# Side-chain replacements in a minibinder for a tomato B3 domain

The starting design is a 69-residue minibinder that rests its second and third helices against a TF-B3 domain-containing protein from Solanum lycopersicum. All structures and binding effects here are computed, and none has been tested experimentally.

Target sequence: GRRKAITCKVRNVHDKYGADIFRSGRATQPKNPYFVAKMRAKMRNQLYVPIDVVRDYKLELPPTMIIRDSVGREFETKVNKWSNGTTWLVGGWRNLCRWNLVEKDDRCICEFVRGKCGRVLYLQIQVLYEGSNSHRNNK

Starting design: QPKETFEELMNRVLFLFYAAGGNPDSEKAFPYYQLYKMMKEYRESGGASAADDDDDDVEFWRELLDNLQ

In silico complex, binder last:
Amino acid sequence: GRRKAITCKVRNVHDKYGADIFRSGRATQPKNPYFVAKMRAKMRNQLYVPIDVVRDYKLELPPTMIIRDSVGREFETKVNKWSNGTTWLVGGWRNLCRWNLVEKDDRCICEFVRGKCGRVLYLQIQVLYEGSNSHRNNK
Amino acid sequence: QPKETFEELMNRVLFLFYAAGGNPDSEKAFPYYQLYKMMKEYRESGGASAADDDDDDVEFWRELLDNLQ
């Protein structure tokens, strides 16, 4: 059904920051469910997970989730689900940002890597650096 | 054209909380109360200045409000 058809779809919420990245070839569009986040100067302690992504991909997020950067460093995050319907990753997100020199306006491609049973194993992060420091070229 | 400031958006969220009944124990009103509290915490941490709003930040919080409605 729909589960099999979702692998190449670019969604409106995460397309806001991702469409030009994939069209220009700066990065490859993930085959797994994903979103693209734009980094805000005063929000480095937490990562918002768009409600549409969780809903439309029917993601089952555990209370604690591993995030992984492009060189394989792993960070543990808590998954906070709030009554207003928003989901946030907290804790290890700040450390990932620090290790990867993430700055305001950088974009993060956040890919949910799932196991054989469809359960999320970890969130894979690729940082795309914008305008402030070209020497921080991570893939 | 709407150049809604962060403060104006916070006030609109608070207004919607009261329009939903103004009771933080209510399932109908609580999501607006919670969003208001999150925005207040963001402002108090220095995320939004009353003197110089970042339009992209305001749009981010507006999208969170839009998801409630």
């Amino acid at each position: 059904g729909r589960r099999k058809a979702i692998t190449c779809k670019v969604r409106n919420v995460h397309d806001k920051y991702g469409a030009d990245i994939f069209r220009s070839g700066r990065a490859t569009q993930p085959k797994n469910p994903y979103f693209v986040a734009k980094m805000r100067a005063k929000m480095r302690n937490q990562l918002y997970v768009p409600i549409d992504v969780v809903r439309d991909y029917k993601l089952e997020l555990p209370p604690t989730m591993i995030i992984r950067d492009s060189v394989g460093r792993e960070f543990e995050t808590k998954v906070n689900k709030w009554s207003n319907g928003t989901t946030w990753l907290v804790g290890g997100w700040r450390n990932l940002c620090r290790w990867n020199l993430v700055e305001k306006d950088d974009r993060c491609i956040c890919e949910f890597v799932r196991g054989k049973c469809g359960r999320v194993l970890y969130l894979q992060i690729q940082v795309l650096y914008e305008g402030s420091n070209s020497h921080r070229n991570n893939k | 054209q709407p150049k809604e400031t962060f403060e104006e958006l916070m006030n609109r969220v608070l207004f919607l909380f009261y329009a939903a009944g103004g009771n933080p124990d209510s399932e109908k009103a609580f999501p607006y109360y919670q969003l208001y509290k999150m925005m207040k915490e963001y402002r108090e941490s220095g995320g939004a200045s009353a003197a110089d709003d970042d339009d992209d930040d305001v749009e981010f919080w507006r999208e969170l409000l839009d998801n409630l409605q």

Helix 2 runs past the target's W82, S83 and N84 toward K42 and M43. Helix 3 sets F60 and L64 against the target's Y48 and W88, while nearby acidic binder residues pair with the target's K16, K38, R40 and K104.

## F30E and N67H

What happens when the starting design takes F30E in helix 2 and N67H in helix 3?

Prediction: The calculation strongly favors the pair. F30 only packed on target S83, whereas E30 hydrogen-bonds to its side chain and backbone and lies against target W82. H67, like the asparagine, touches target I51. Binder E27 gains a backbone hydrogen bond to S83, and binder Q34 loses its bonds to that loop. Neither replacement can be credited alone, and both are carried forward.

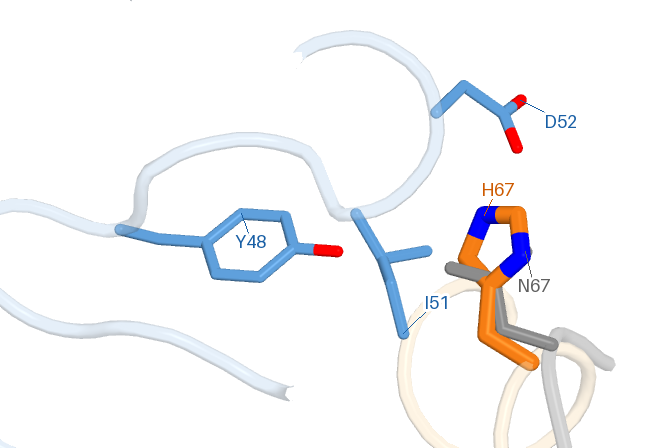
N67H is shown with the old side chain in gray, the new one in orange and target Y48, I51 and D52 in blue. Only one of the repeated predictions is pictured each time, with dashes for its possible hydrogen bonds; the text goes by what most predictions agree on, which may be fewer bonds.

## E30L

How does the best design so far respond to E30L?

Prediction: Predicted binding is greatly reduced. Leucine touches target S83 but cannot hydrogen-bond through its side chain, and binder E27 also lets go of S83. Binder Q34 regains its bonds to the loop, apparently without compensating. E30 stays.

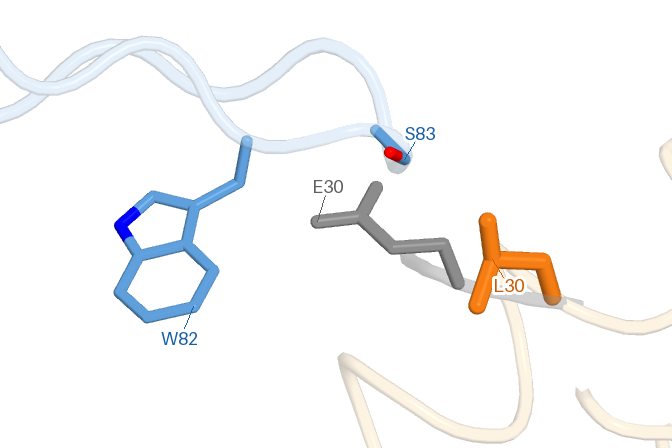
E30L is shown beside target W82 and S83.

## P31E

What does P31E do in helix 2?

Prediction: It is expected to hurt considerably. The proline rested on target N84, and the glutamate hydrogen-bonds to target S83 and the N84 backbone. However, binder E27 and E30 each lose a backbone-mediated bond to S83, suggesting that the new bonds displace a better arrangement.

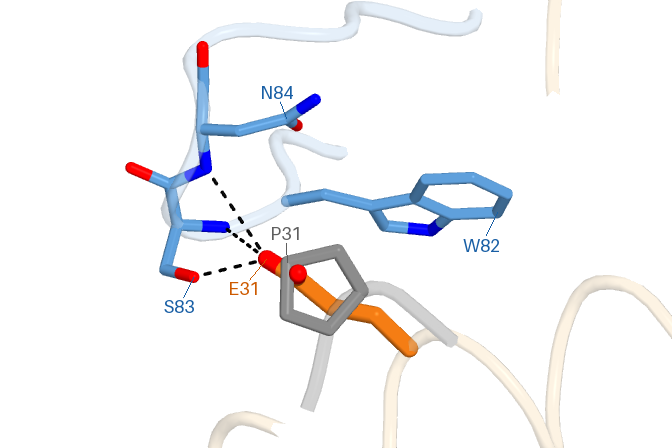
P31E is shown near target W82, S83 and N84.

## F60Y

What is the effect of F60Y, which adds a hydroxyl to a ring in helix 3?

Prediction: The calculation strongly disfavors it. F60 nestles among target R40, M43, Y48 and W88, but tyrosine keeps only R40. This largely nonpolar site probably lacks room or a partner for the hydroxyl.

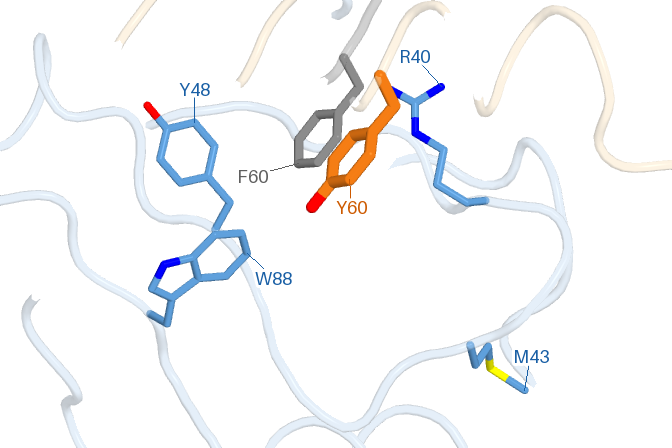
F60Y is shown among target R40, M43, Y48 and W88.

## E30F and H67D

How does a design with E30F and H67D compare?

Prediction: The predicted effect is strongly negative. The restored phenylalanine gives up the hydrogen bonds to target S83. D67 leaves target I51 to hydrogen-bond with target Y48, and the binder shifts position. The loss at position 30 echoes E30L, though the aspartate may contribute too.

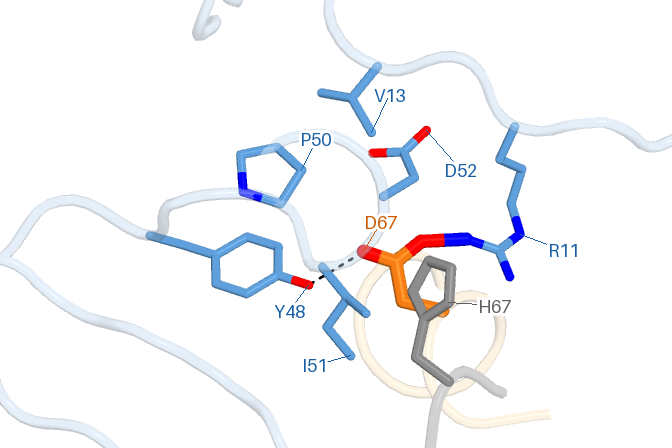
H67D is shown with nearby target residues, including Y48, I51 and D52.

## L64Y

What follows from L64Y in helix 3?

Prediction: Predicted binding is sharply reduced. Leucine fits against target Y48, W82 and W88, whereas the tyrosine design cannot be placed reliably. Crowding by the larger ring is plausible, but there are no dependable contacts to confirm it.

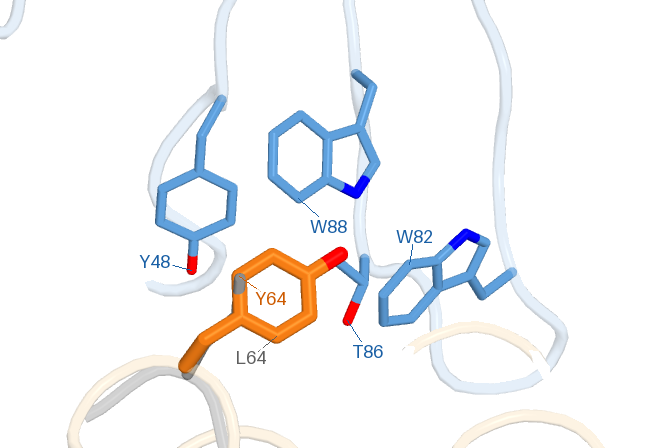
L64Y, overlaid on the earlier design's pose, is shown with target Y48, W82, T86 and W88.

## Y42W and H67K

What do Y42W and H67K do together?

Prediction: Predicted binding is essentially unchanged. W42 keeps the tyrosine's contacts with target K42 and M43 and adds a hydrogen bond to the target's A41 backbone. K67 still touches target I51 and forms a salt bridge with target D52. These additions bring no net gain, so neither replacement is kept.

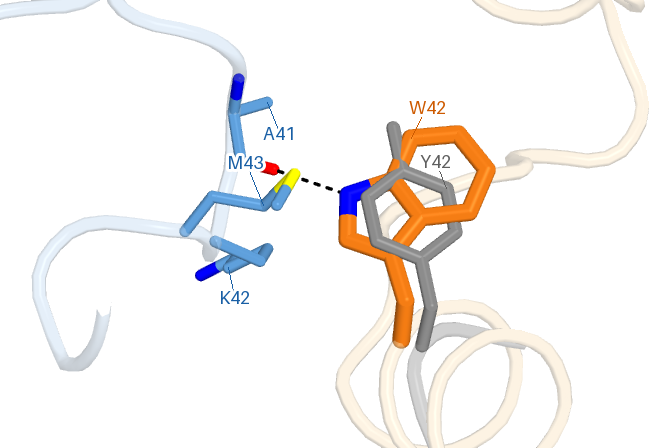
Y42W is shown beside target A41, K42 and M43.

## Q34D

How does Q34D fare in helix 2?

Prediction: It is heavily disfavored by the calculation. The shorter, charged aspartate still touches target W82 and adds a hydrogen bond to target S83. Meanwhile, binder E27 loses S83 and binder E30 loses W82. As with P31E, another acid bonding to this loop seems to unsettle its neighbors.

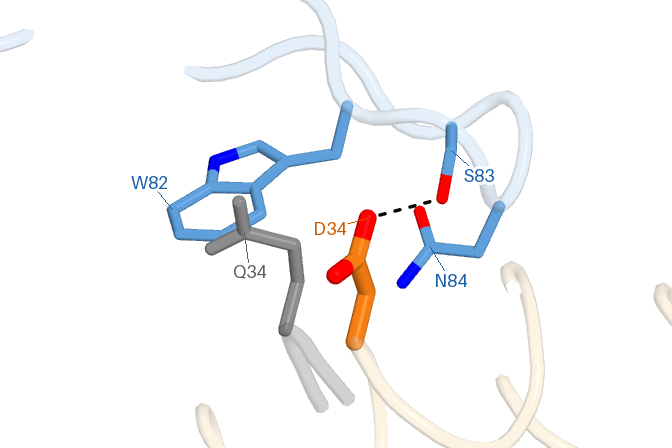
Q34D is shown near target W82, S83 and N84.

## Q34M

And what about Q34M at the same position?

Prediction: The predicted effect is neutral. Methionine lies against target W82 as glutamine does, suggesting that a long, uncharged side chain suffices here. Q34 is retained.

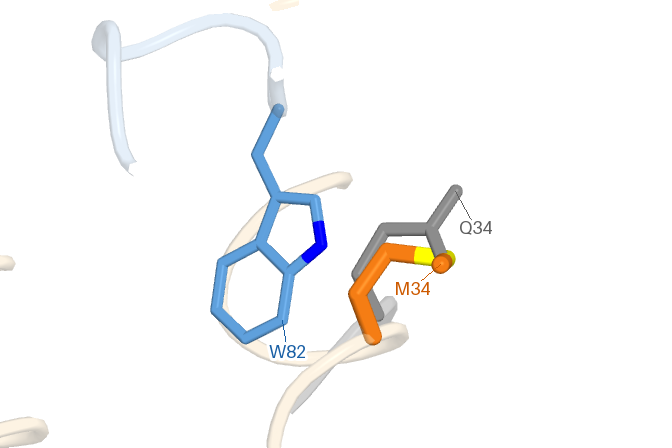
Q34M is shown against target W82.

## L35V and E59S

What comes of combining L35V with E59S?

Prediction: The pair is expected to hurt substantially. V35 keeps the leucine's contact with target W82, although binder L68 loses its own. E59 only grazed target K16, and serine has no lasting contact. These small changes do not explain the drop well. Both new residues are poorer helix formers, which may matter.

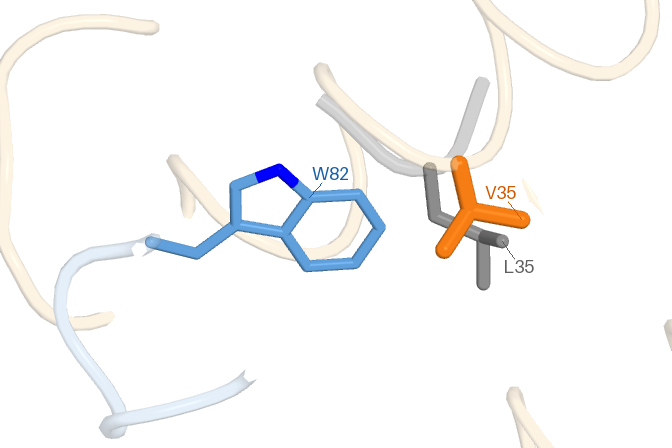
L35V is shown against target W82.

## W61F

What does a smaller aromatic ring, W61F, do in helix 3?

Prediction: Predicted binding is improved. Phenylalanine packs on target M43 just as tryptophan did, while binder M38 loses contact with target Q46, and binder L64 and L68 with target W82. The contacts do not account for the gain. W61F joins F30E and N67H in the best design so far.

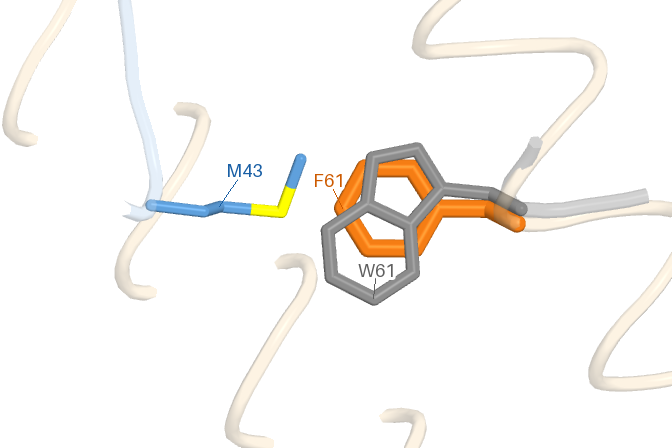
W61F is shown beside target M43.

## M38I

How does that design respond to M38I in helix 2?

Prediction: The calculation has no real preference. Isoleucine covers target W82 and W88 as methionine does, so either nonpolar shape seems to suit these rings. M38 stays.

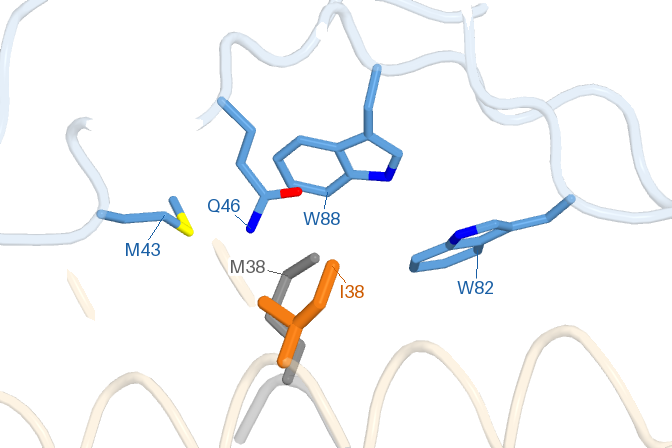
M38I is shown with target M43, Q46, W82 and W88.

## E27P

What happens with E27P, in the loop before helix 2?

Prediction: Predicted binding holds about level, and E27 remains. Proline loses the packing on target S83 but preserves the hydrogen bond made through the binder's backbone, which may be the more useful contact. Elsewhere, binder D56 trades its salt bridge with target R40 for a backbone hydrogen bond.

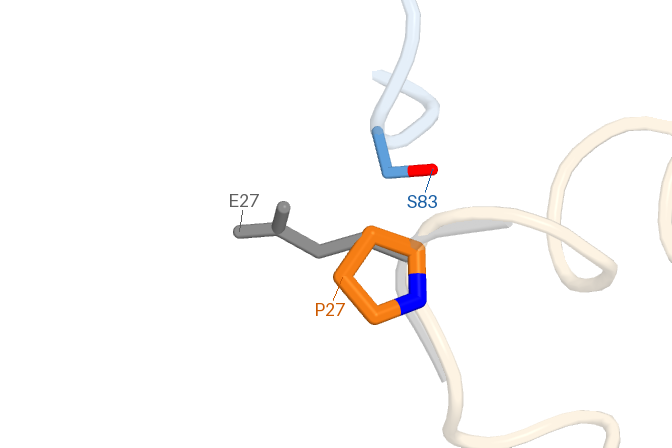
E27P is shown beside target S83.

## M38I and S45A

What if M38I is accompanied by S45A?

Prediction: Together they are expected neither to help nor to hurt. I38 again covers target W82 and W88. A45 settles against target K42, which serine hardly reached, but this small contact appears to add little. Neither is adopted.

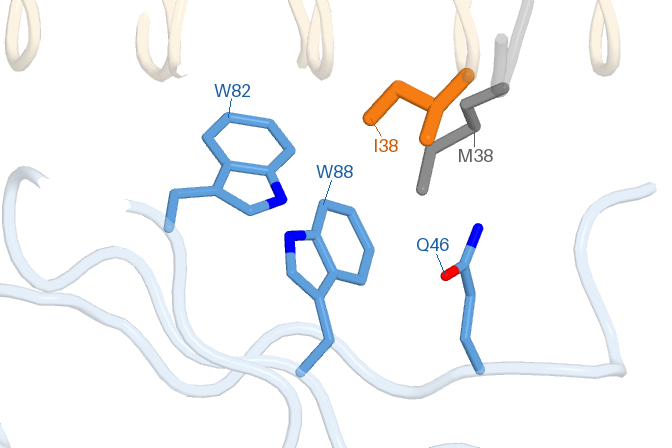
M38I is shown with target Q46, W82 and W88.

## L64I

What is the result of L64I?

Prediction: There is no appreciable predicted effect, and L64 stays. Isoleucine keeps the leucine's contacts with target Y48 and W88 and also reaches target W82. Taken with L64Y, this suggests that the site accepts different branching more readily than a bulky polar ring.

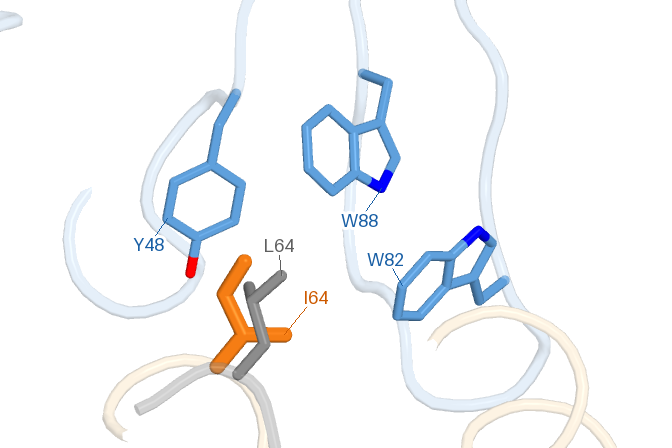
L64I is shown among target Y48, W82 and W88.

## F61R and E63L

How do F61R and E63L fare together in helix 3?

Prediction: Their predicted effect is markedly negative, and the model finds no trustworthy placement for the binder. F61 packed on target M43, and E63 formed a salt bridge with target K16. Arginine brings positive charge toward an already basic surface, and leucine cannot pair with lysine. Either could be responsible.

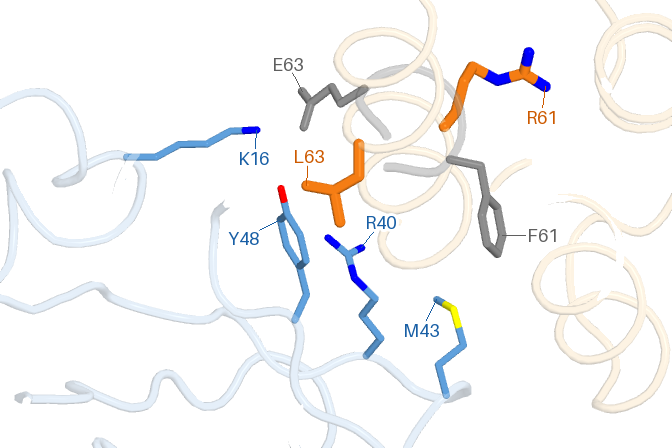
F61R and E63L, overlaid on the earlier design's pose, are shown with target K16, R40, M43 and Y48.

## The resulting design

The best design overall carries F30E, W61F and N67H. Its predicted binding is greatly improved over the start, and its interface is modeled with confidence.

Final sequence: QPKETFEELMNRVLFLFYAAGGNPDSEKAEPYYQLYKMMKEYRESGGASAADDDDDDVEFFRELLDHLQ

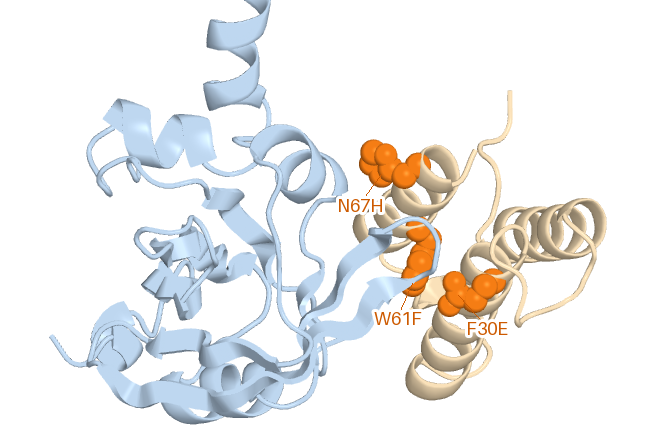
The final complex is shown with the target in pale blue, the binder in pale orange and side chains that differ from the start as orange spheres.

## What this target wants

At the target's S83 and N84 loop, the predictions favor a hydrogen-bonding glutamate at binder position 30, supported by the backbone at 27 and proline at 31. They disfavor leucine at 30 and extra acids at 31 or 34, even when those acids make hydrogen bonds of their own.

Across the target's M43, Y48, W82 and W88, they favor well-sized nonpolar side chains: phenylalanine at binder positions 60 and 61, leucine or isoleucine at 64, and methionine or isoleucine at 38. Glutamine or methionine suits 34, while tyrosine is disfavored at 60 and 64.

Around this patch, the favored model keeps binder Y42 on target K42 and M43, and binder H67 on target I51. The binder's D54, D56, D57 and E63 meet the target's K104, R40 and K16, although no design tests these acids individually. Throughout, preserving this arrangement is a better guide to predicted binding than simply adding polar contacts.